One tyrosine, set immediately ahead of the GGEEF stretch of the target's sequence, marked the centre of the binding site. It belongs to a GGDEF domain-containing protein from *Pseudomonas* sp. KB-10; domains of this family are best known for making the bacterial messenger cyclic di-GMP. The binder was a nanobody of 114 residues. Computation, not measurement, supplied every structure and every binding outcome described here.

Target sequence: MPPIRAPLSIAMLDLDHFKQINDSHGHLVGDAVLRHCADHLQQRLRRNDSIGRYGGEEFLLILPGTDASGALELVDQLRQSLTQHPAQIDDKHIALSFSAGVYGSTSSVAEDITAMLLKADTALYRAKHAGRNTQVLATAD

Starting nanobody: QVQLQESGGGLVQAGGSLRLSCAASGSSIGDYLAGWYRQAPGKQREFVAISFGKSIIYAGSVKGRFTISRDNAKNTVYLQMNSLEPEDTAVYYCNVHMSGRQYWGQGTQVTVSA

The two are predicted to dock like this:
Amino acid sequence: MPPIRAPLSIAMLDLDHFKQINDSHGHLVGDAVLRHCADHLQQRLRRNDSIGRYGGEEFLLILPGTDASGALELVDQLRQSLTQHPAQIDDKHIALSFSAGVYGSTSSVAEDITAMLLKADTALYRAKHAGRNTQVLATAD
Amino acid sequence: QVQLQESGGGLVQAGGSLRLSCAASGSSIGDYLAGWYRQAPGKQREFVAISFGKSIIYAGSVKGRFTISRDNAKNTVYLQMNSLEPEDTAVYYCNVHMSGRQYWGQGTQVTVSA
Repeated sequence: MPPIRAPLSIAMLDLDHFKQINDSHGHLVGDAVLRHCADHLQQRLRRNDSIGRYGGEEFLLILPGTDASGALELVDQLRQSLTQHPAQIDDKHIALSFSAGVYGSTSSVAEDITAMLLKADTALYRAKHAGRNTQVLATAD
Repeated sequence: QVQLQESGGGLVQAGGSLRLSCAASGSSIGDYLAGWYRQAPGKQREFVAISFGKSIIYAGSVKGRFTISRDNAKNTVYLQMNSLEPEDTAVYYCNVHMSGRQYWGQGTQVTVSA
């Protein structure tokens, strides 16, 4: 039987207003905020899903077996969950949100991950310019 | 700034093994996305393997034969290549994504003879 084509989706996440968090609270609090976000999101991912740091305030999700609409729904649930769980660092409560670009592929085999990353990054840019605290699905082209 | 230097390439017979190393300098690459790509003559550069956080993804053509790993103490990423085939002949490049930028090494040649 030939290999089954499984969908693969990714999402590029960027914490909204992270520079302002650093400016207001300092680098040590900013680092703790990043750890809070990573832990919060990882606890809510499925067994085969993965999250990792992509940049200073950016995270990458890899969602095997998940198509574009499923990835959007998951990212929306994660986004709403983060807004409901401020980071608690010492006596500070820091409200958080992220913007996200989502790309869904119809096949995971031989997919060019670099091209997927570029498309997700472009969609992330659009999410930020749509007012932040939202997700945008990348176009297939 | 990060600088990447690949090593460990060479000539090997089909069925053999090689271990590629990518030494990073300038900054710690930590758990940032790192990977291996390859380019055969006349072909586009293609994905081989990536590692970030606890996740590892392989291209279908190398899954089960190649293993990506890291040693954070040495700031180095590895690609263990087993059961090599002539089709694996290419220049292999290390890539790291950090702070919104991609960093590439200059590549190391792997040649697999029949």

Numbering ran sequentially along each chain, so the nanobody positions do not follow an antibody scheme. In the starting model the target's Y54 met three nanobody residues: Y32 and L33 from CDR1, and H97 from CDR3, which also hydrogen-bonded to it. Beside Y54 ran a strand carrying S50, I51 and G52, with the hydrophobic side chains of L60 and I62 close by; CDR2 covered this area, chiefly through F52. At another edge, the nanobody's I50 and Y37 lay against the target's helical residue I113, and Y37 hydrogen-bonded to T114.

## S55→R

S55 sat in CDR2, where it hydrogen-bonded to the target's S50. The replacement exchanged this small hydroxyl-bearing residue for a long, positively charged one.

The S55→R mutant looked, by prediction, like a worse binder than the current lead, which remained the starting design. The model gave no dependable placement for R55, so its new contacts could not be read. Arginine's much greater bulk was a plausible cause, since the serine had worked at close range.

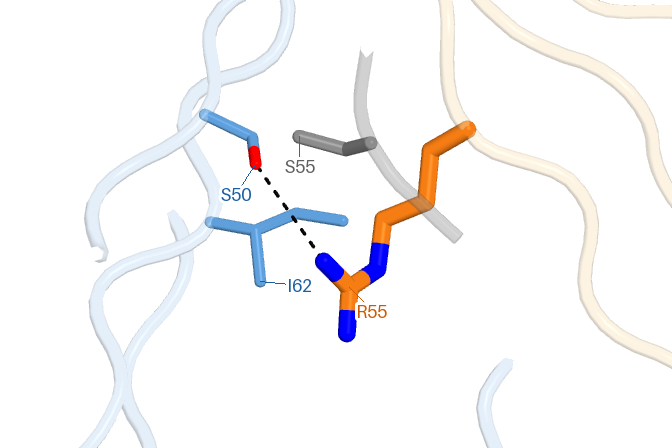
Close-up of S55→R, with the old side chain in gray, the new one in orange and target residues S50 and I62 in blue. These views use one predicted model apiece and draw its polar contacts as dashes; the discussion ignores those that don't recur across predictions.

## F52→M

F52, also in CDR2, rested on the target's S50, I51, G52, L60 and I62. Methionine replaced its aromatic ring with a flexible, unbranched side chain.

F52→M within the binding region was predicted to have a roughly neutral influence on binding, and the current lead was kept. M52 still covered G52, L60 and I62 but no longer reached S50 or I51. Both side chains are hydrophobic and of broadly similar size, which probably explains why so little changed.

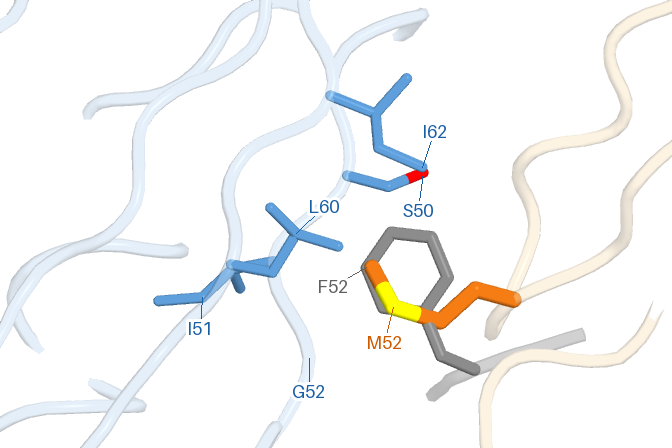
Close-up of F52→M, showing target residues S50, I51, G52, L60 and I62.

## G53→D

G53 lay next to F52 in CDR2 and made no steady contact with the target. The replacement put an acidic side chain where there had been none.

According to the prediction, the G53→D mutant bound the target far better than the current lead, and it became the new lead. D53 settled against S50 and I51, and its side chain hydrogen-bonded to the backbone of I51. Nearby, the side chain of K54 now hydrogen-bonded to the backbone of D49, while S55 gained a backbone hydrogen bond to S50 and a contact with I62; I57 lost its own contact with I62. The likely reason was that aspartate offered a polar group that glycine lacks.

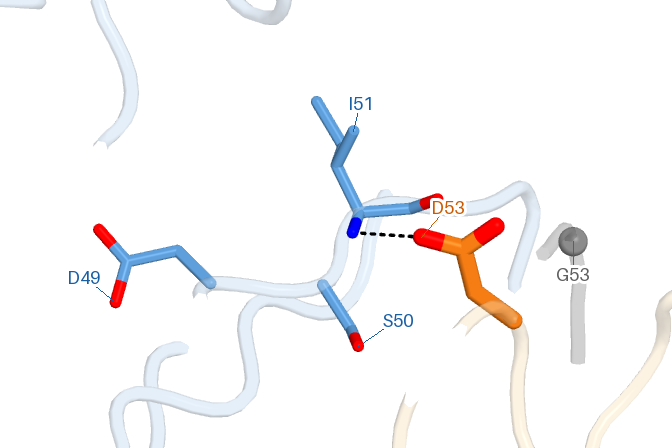
Close-up of G53→D, showing target residues D49, S50 and I51.

## F52→Y, H97→Y, S99→V and Q102→I

Four replacements were made together. In the current lead, F52 covered I51, G52, L60 and I62. In CDR3, H97 hydrogen-bonded to Y54 and lay against Y54 and L117, S99 paired with Y54 backbone to backbone, and Q102 made only marginal contact with T114.

The combined mutant looked, by prediction, like a far worse binder than the current lead, and none of its changes was carried forward. No reliable pose emerged for any of the four new residues. Tyrosine's hydroxyl may have suited the hydrophobic ground under position 52 poorly, but the other three changes could equally have been responsible.

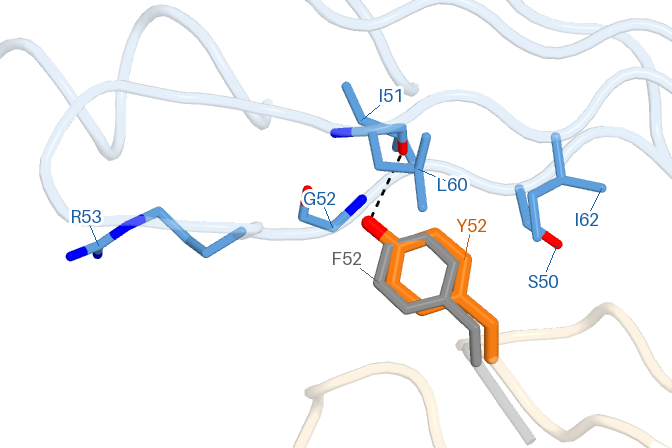
Close-up of F52→Y, showing target residues S50, I51, G52, R53, L60 and I62.

## K54→R

K54 in CDR2 held the target in two ways: its side chain hydrogen-bonded to the backbone of D49, and its own backbone hydrogen-bonded to S50. Arginine kept the positive charge in a bulkier group.

K54→R within the binding region was predicted to disfavor binding, and the current lead stood. R54 preserved the side-chain bond to D49 and also lay against that residue, but the backbone bond to S50 disappeared. With the charge unchanged, that lost bond may have contributed to the result.

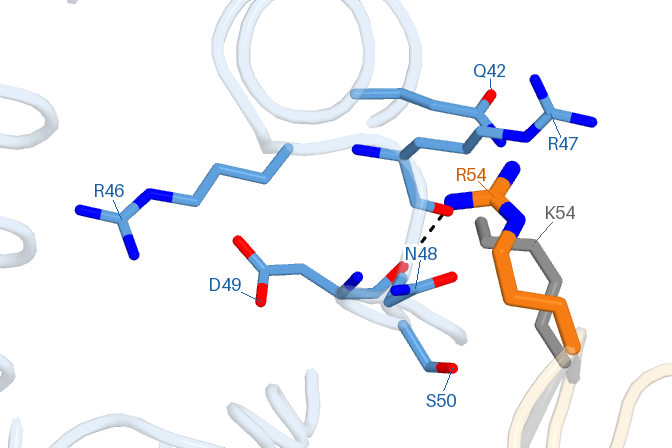
Close-up of K54→R, showing target residues Q42, R46, R47, N48, D49 and S50.

## F52→T and S99→H

This mutant changed F52, which still covered I51, G52, L60 and I62, and S99, whose backbone paired with that of Y54.

According to the prediction, the double mutant bound the target far worse than the current lead, which was retained. Neither new residue could be placed with confidence. Threonine is smaller and more polar than phenylalanine and would probably have covered the hydrophobic patch less fully, though the change at S99 prevented a firm attribution.

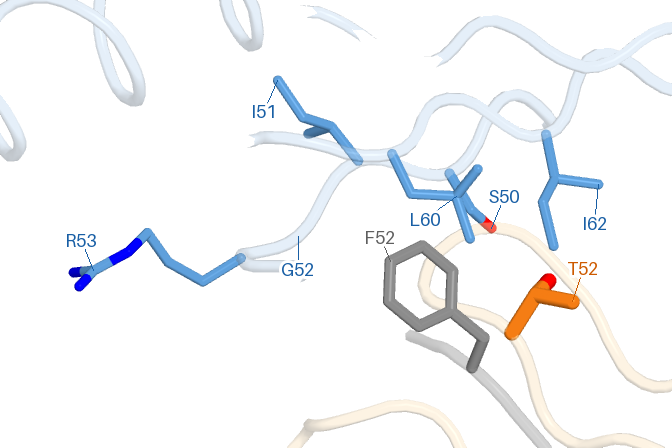
Close-up of F52→T, laid onto the earlier design's pose, showing target residues S50, I51, G52, R53, L60 and I62.

## F52→L, D53→G, H97→Y and M98→R

Here F52 became leucine and D53 reverted to glycine, removing its contacts with S50 and I51 and its side-chain bond to the I51 backbone. In CDR3, H97, which touched Y54 and L117, became tyrosine, and M98, which only grazed Y54, became arginine.

The combined mutant looked, by prediction, like a far worse binder than the current lead, so all four replacements were dropped. The model did not settle any of the new side chains. Loss of the aspartate's polar group was one plausible contributor, but the four effects could not be separated.

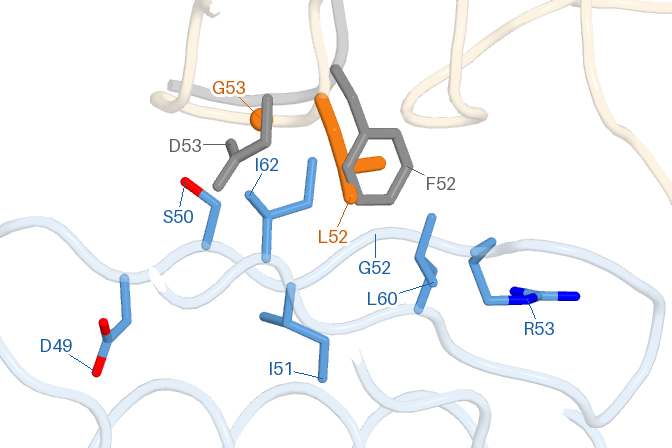
Close-up of F52→L and D53→G, showing target residues D49, S50, I51, G52, R53, L60 and I62.

## I50→R and D53→L

I50, at the start of CDR2, lay against the target's I113. D53 contacted S50 and I51 and hydrogen-bonded to the I51 backbone. The first replacement introduced a charge, and the second removed one.

I50→R with D53→L within the binding region was predicted to disfavor binding strongly, and the current lead was unchanged. Neither residue had a trustworthy pose. The pair swapped polarity at both positions, setting a charged group near a hydrophobic isoleucine and a hydrophobic group where a polar one had bonded; either mismatch could have mattered.

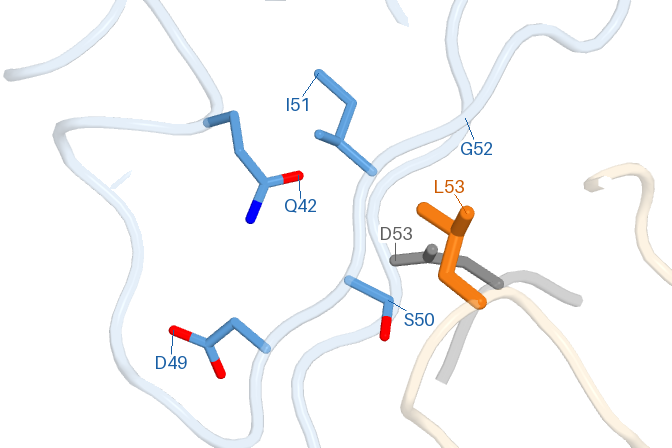
Close-up of D53→L, showing target residues Q42, D49, S50, I51 and G52.

## D53→G and M98→I

D53 again reverted to glycine, giving up its place against S50 and I51 and its bond to the I51 backbone. M98, whose touch on Y54 was slight, became isoleucine.

According to the prediction, this double mutant bound the target worse than the current lead, which was kept. Neither G53 nor I98 made a steady contact, although G100 gained a backbone-to-backbone hydrogen bond with Y54. The missing aspartate side chain was the likelier cause, given how little M98 had touched, but the pair was not tested separately here.

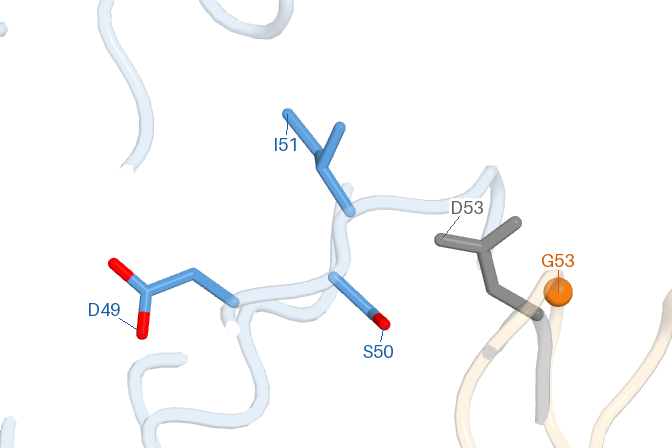
Close-up of D53→G, showing target residues D49, S50 and I51.

## F52→L and S55→T

F52 covered I51, G52, L60 and I62. S55 bonded to S50 through both its side chain and its backbone, and touched I62. Leucine and threonine took their places.

The double mutant looked, by prediction, like a better binder than the current lead, and both replacements were carried forward. L52 kept all four of the phenylalanine's contacts and added a backbone hydrogen bond to S50, while T55 kept everything S55 had made. Elsewhere, D31 in CDR1 now touched R53 and paired with it backbone to backbone, and L33 reached L60. Both changes conserved the character of the side chain, hydrophobic at 52 and hydroxyl-bearing at 55, which probably let the contacts persist; their shares in the gain remained unknown.

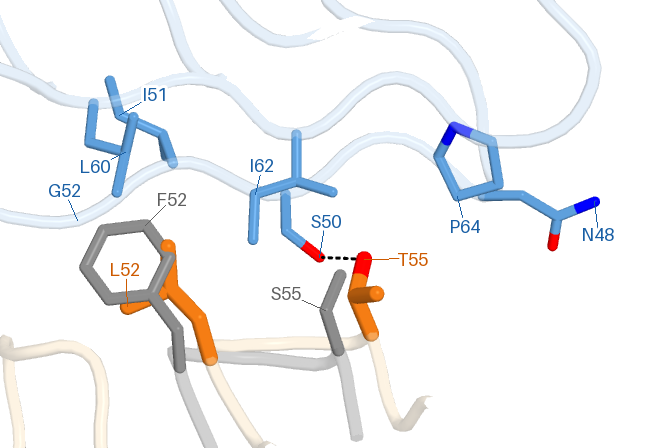
Close-up of F52→L and S55→T, showing target residues N48, S50, I51, G52, L60, I62 and P64.

## K54→R, in the new background

The same replacement was now made in the new lead. There K54 lay against R47 and N48, its side chain hydrogen-bonded to the backbone of D49, and its backbone bonded to S50.

K54→R within the binding region was predicted to disfavor binding, so lysine stayed. R54 kept the bonds to D49 and S50, and its side chain added one to the backbone of R47, but it no longer touched N48. These contacts did not readily explain the poorer result.

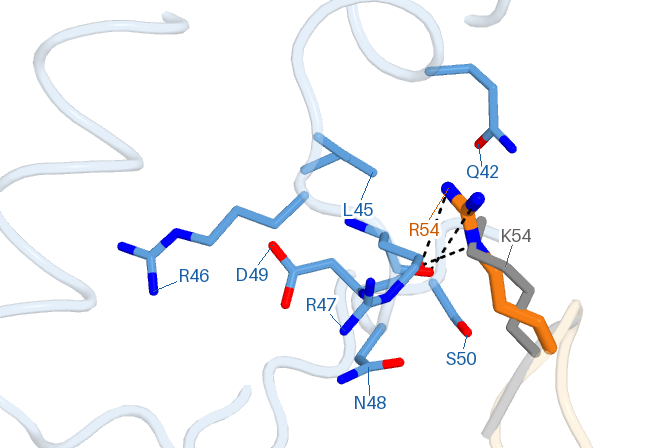
Close-up of K54→R in the new lead, showing target residues Q42, L45, R46, R47, N48, D49 and S50.

## D53→G, K54→N, T55→S and M98→R

Three neighbors in CDR2 changed at once, together with M98. D53 touched S50 and bonded to the I51 backbone; K54 held R47, N48, D49 and S50; T55 bonded twice to S50 and touched I62; M98 made only passing contact with Y54.

According to the prediction, the combined mutant bound the target far worse than the current lead, and nothing was carried forward. None of the four new residues was placed reliably. Glycine and asparagine both removed charged side chains that had been bonded to the target, a plausible source of the loss, though no single change could be blamed.

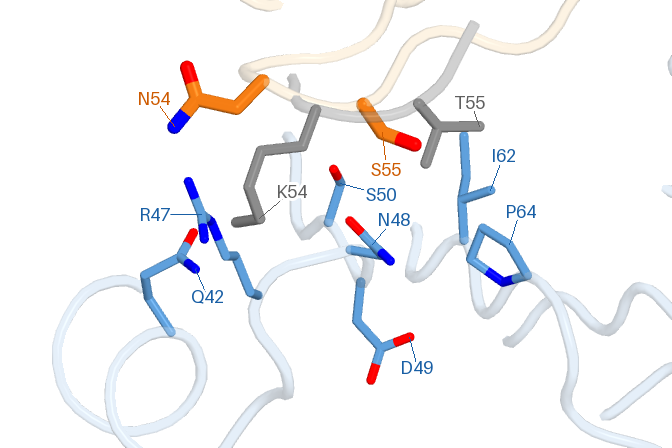
Close-up of T55→S and K54→N, showing target residues Q42, R47, N48, D49, S50, I62 and P64.

## G100→R

G100 in CDR3 paired with Y54 through its backbone alone. Arginine added a long, positively charged side chain.

The G100→R mutant looked, by prediction, like a better binder than the current lead, and it became the new lead. R100 kept the backbone pairing, lay against Y54 and E58, and formed salt bridges with E58 and D121; I57 lost a contact with L8. The attraction between arginine and two acidic residues was the probable reason.

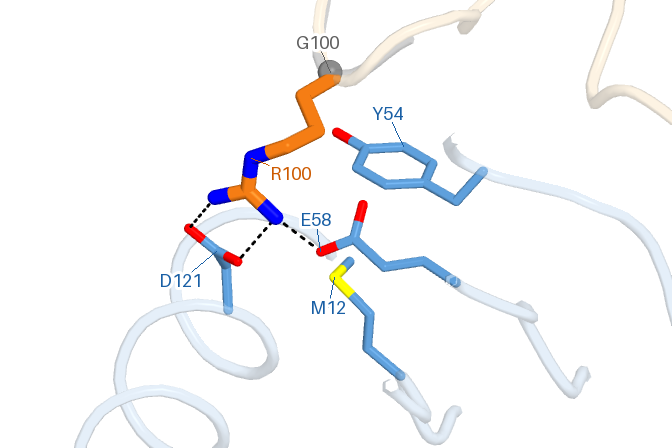
Close-up of G100→R, showing target residues M12, Y54, E58 and D121.

## D53→S

D53 touched S50, and its side chain hydrogen-bonded to the backbone of I51. Serine was still polar, but shorter and uncharged.

D53→S within the binding region was predicted to disfavor binding strongly, and aspartate was retained. S53 only skimmed S50 and I51, without the hydrogen bond. K54 lost its contact with R47 and its backbone bond to S50, and R100 drew off Y54, while Y37 gained a hydrogen bond to T114, H97 gained one to Y54, and I57 touched L8. Serine was probably too short to replace the aspartate's bond.

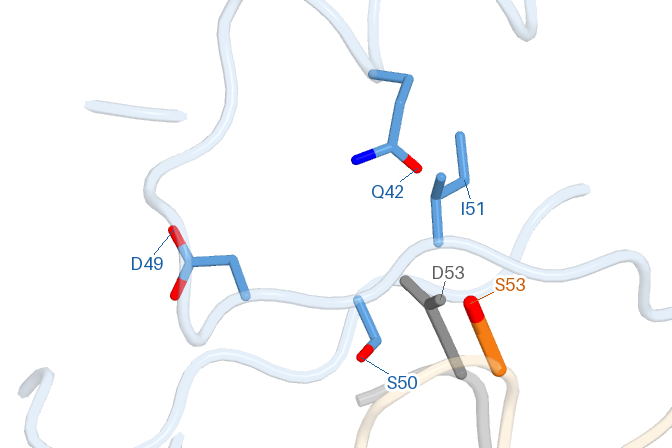
Close-up of D53→S, showing target residues Q42, D49, S50 and I51.

## A34→V, I50→W, K54→R and S99→N

A34 in CDR1 had no steady contact with the target, and I50 lay against I113. K54 touched R47 and N48 and bonded to D49 and S50, while S99 paired with Y54 through its backbone.

According to the prediction, the combined mutant bound the target better than the current lead, and all four replacements were carried forward. W50 covered L8 and I62 as well as I113. R54 bonded through its side chain to the backbones of R47 and D49, touched N48 and D49, and kept its backbone bond to S50. N99 kept the pairing with Y54, and V34 still touched nothing steadily. L33 gained I113, and Y37 gained both a contact and a hydrogen bond with D112. Tryptophan's larger hydrophobic surface was a likely contributor, but the four were never separated.

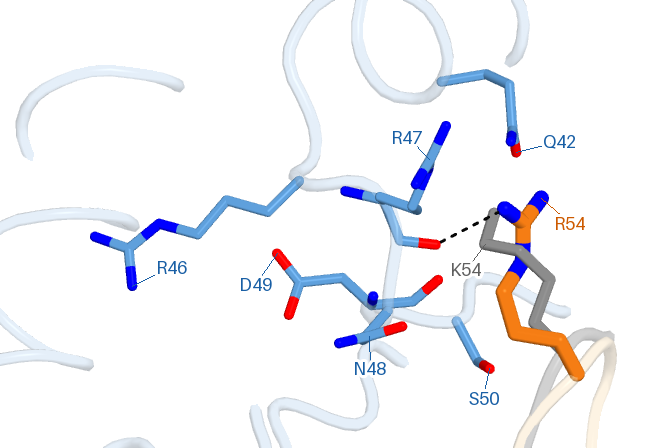
Close-up of K54→R within the combined mutant, showing target residues Q42, R46, R47, N48, D49 and S50.

## Y32→E and D53→K

Y32 in CDR1 lay against R53 and Y54. D53 touched S50 and bonded to the I51 backbone. Glutamate and lysine replaced them.

The double mutant looked, by prediction, like a far worse binder than the current lead, which was kept. E32 retained only a faint contact with R53. K53 still hydrogen-bonded to the I51 backbone but left S50. D31 lost its contact and backbone pairing with R53, and L52 lost its backbone bond to S50, although H97 gained a hydrogen bond to Y54. Glutamate could not supply tyrosine's aromatic surface, which may have been part of the cause; the reversed charge at 53 may have been another.

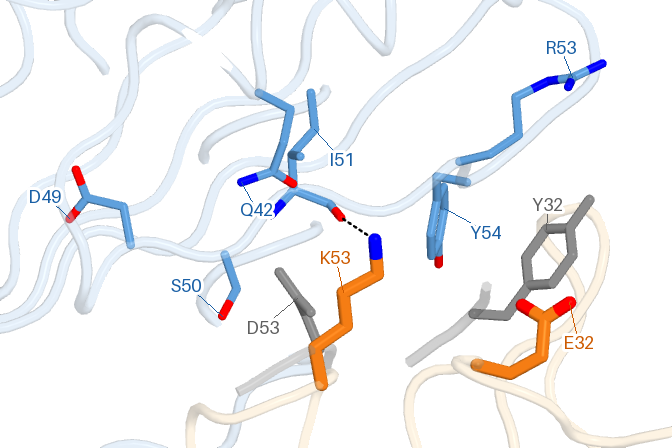
Close-up of D53→K and Y32→E, showing target residues Q42, D49, S50, I51, R53 and Y54.

## D31→A

D31 in CDR1 touched R53 and paired with it backbone to backbone. Alanine removed the acidic group.

D31→A within the binding region was predicted to have a roughly neutral influence on binding, and the current lead was not changed. A31 kept both the contact and the pairing, while R54 lost its contact with D49. The pairing ran through the backbone, which probably made the side chain's charge dispensable.

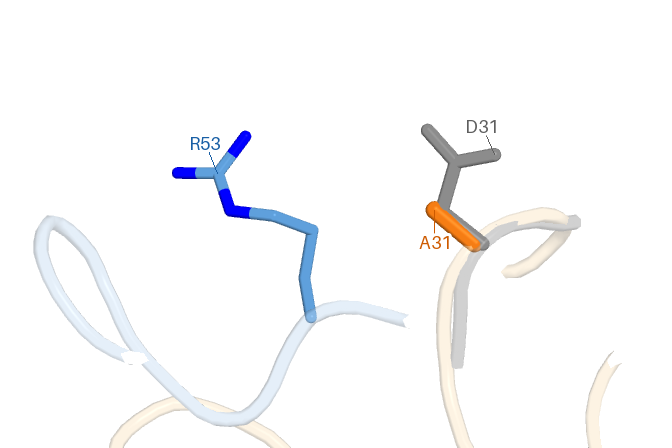
Close-up of D31→A, showing target residue R53.

## D31→G, L33→V, I57→L and M98→E

D31 touched and paired with R53, and L33 lay against L60 and I113. I57 and M98 made only fleeting contact, with L8 and Y54 respectively.

According to the prediction, the combined mutant bound the target about as well as the current lead, which was retained. G31 kept the backbone pairing but not the side contact, V33 kept I113 but lost L60, L57 moved onto A110, and E98 still only brushed Y54. Small losses and gains may have offset one another, but the individual effects stayed hidden.

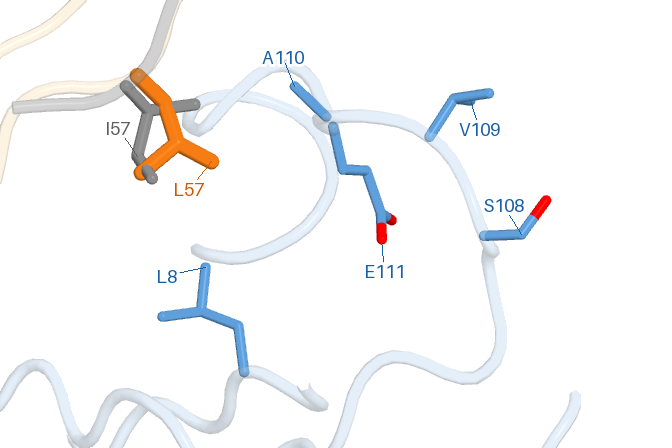
Close-up of I57→L, showing target residues L8, S108, V109, A110 and E111.

## The resulting design and what the site favored

The best design overall was therefore the mutant that introduced V34, W50, R54 and N99, built on the earlier D53, L52, T55 and R100. It was predicted to bind far better than the starting nanobody, through an interface modelled with confidence.

Final nanobody: QVQLQESGGGLVQAGGSLRLSCAASGSSIGDYLVGWYRQAPGKQREFVAWSLDRTIIYAGSVKGRFTISRDNAKNTVYLQMNSLEPEDTAVYYCNVHMNRRQYWGQGTQVTVSA

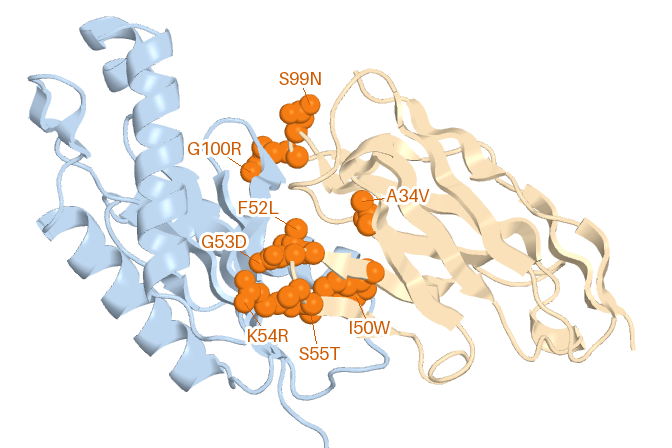
The whole final complex, with the target in pale blue, the nanobody in pale orange and the side chains that differ from the start as orange spheres.

The predictions favored a CDR2 that combined hydrophobic cover with precise polar contacts. Position 53 carried the clearest lesson: aspartate, bonded to the backbone of I51, was favored over glycine and serine in single replacements, and leucine and lysine appeared only in mutants that fared far worse. Position 55 favored a small hydroxyl-bearing residue facing S50, and arginine there was best avoided. Position 52 favored a hydrophobic side chain over I51, G52, L60 and I62; phenylalanine and methionine scored alike, leucine arrived in a favorable pair, and tyrosine and threonine featured only in poor combinations.

Position 50 appeared to want a broad hydrophobic residue against L8, I62 and I113, although tryptophan was never tested alone. Position 54 suited a long, positively charged side chain near the backbone of D49. The choice between lysine and arginine depended on context: arginine alone was twice unfavorable, yet it belonged to the final favorable combination.

In CDR3, an arginine at position 100 was favored opposite the acidic E58 and D121. Position 99 mattered mainly for its backbone pairing with Y54, and an aromatic residue at position 32 seemed worth keeping against R53 and Y54. Position 31 was more forgiving, provided its backbone still paired with R53. Overall, the predictions advised against placing charge on the hydrophobic patches, or removing the aspartate at 53.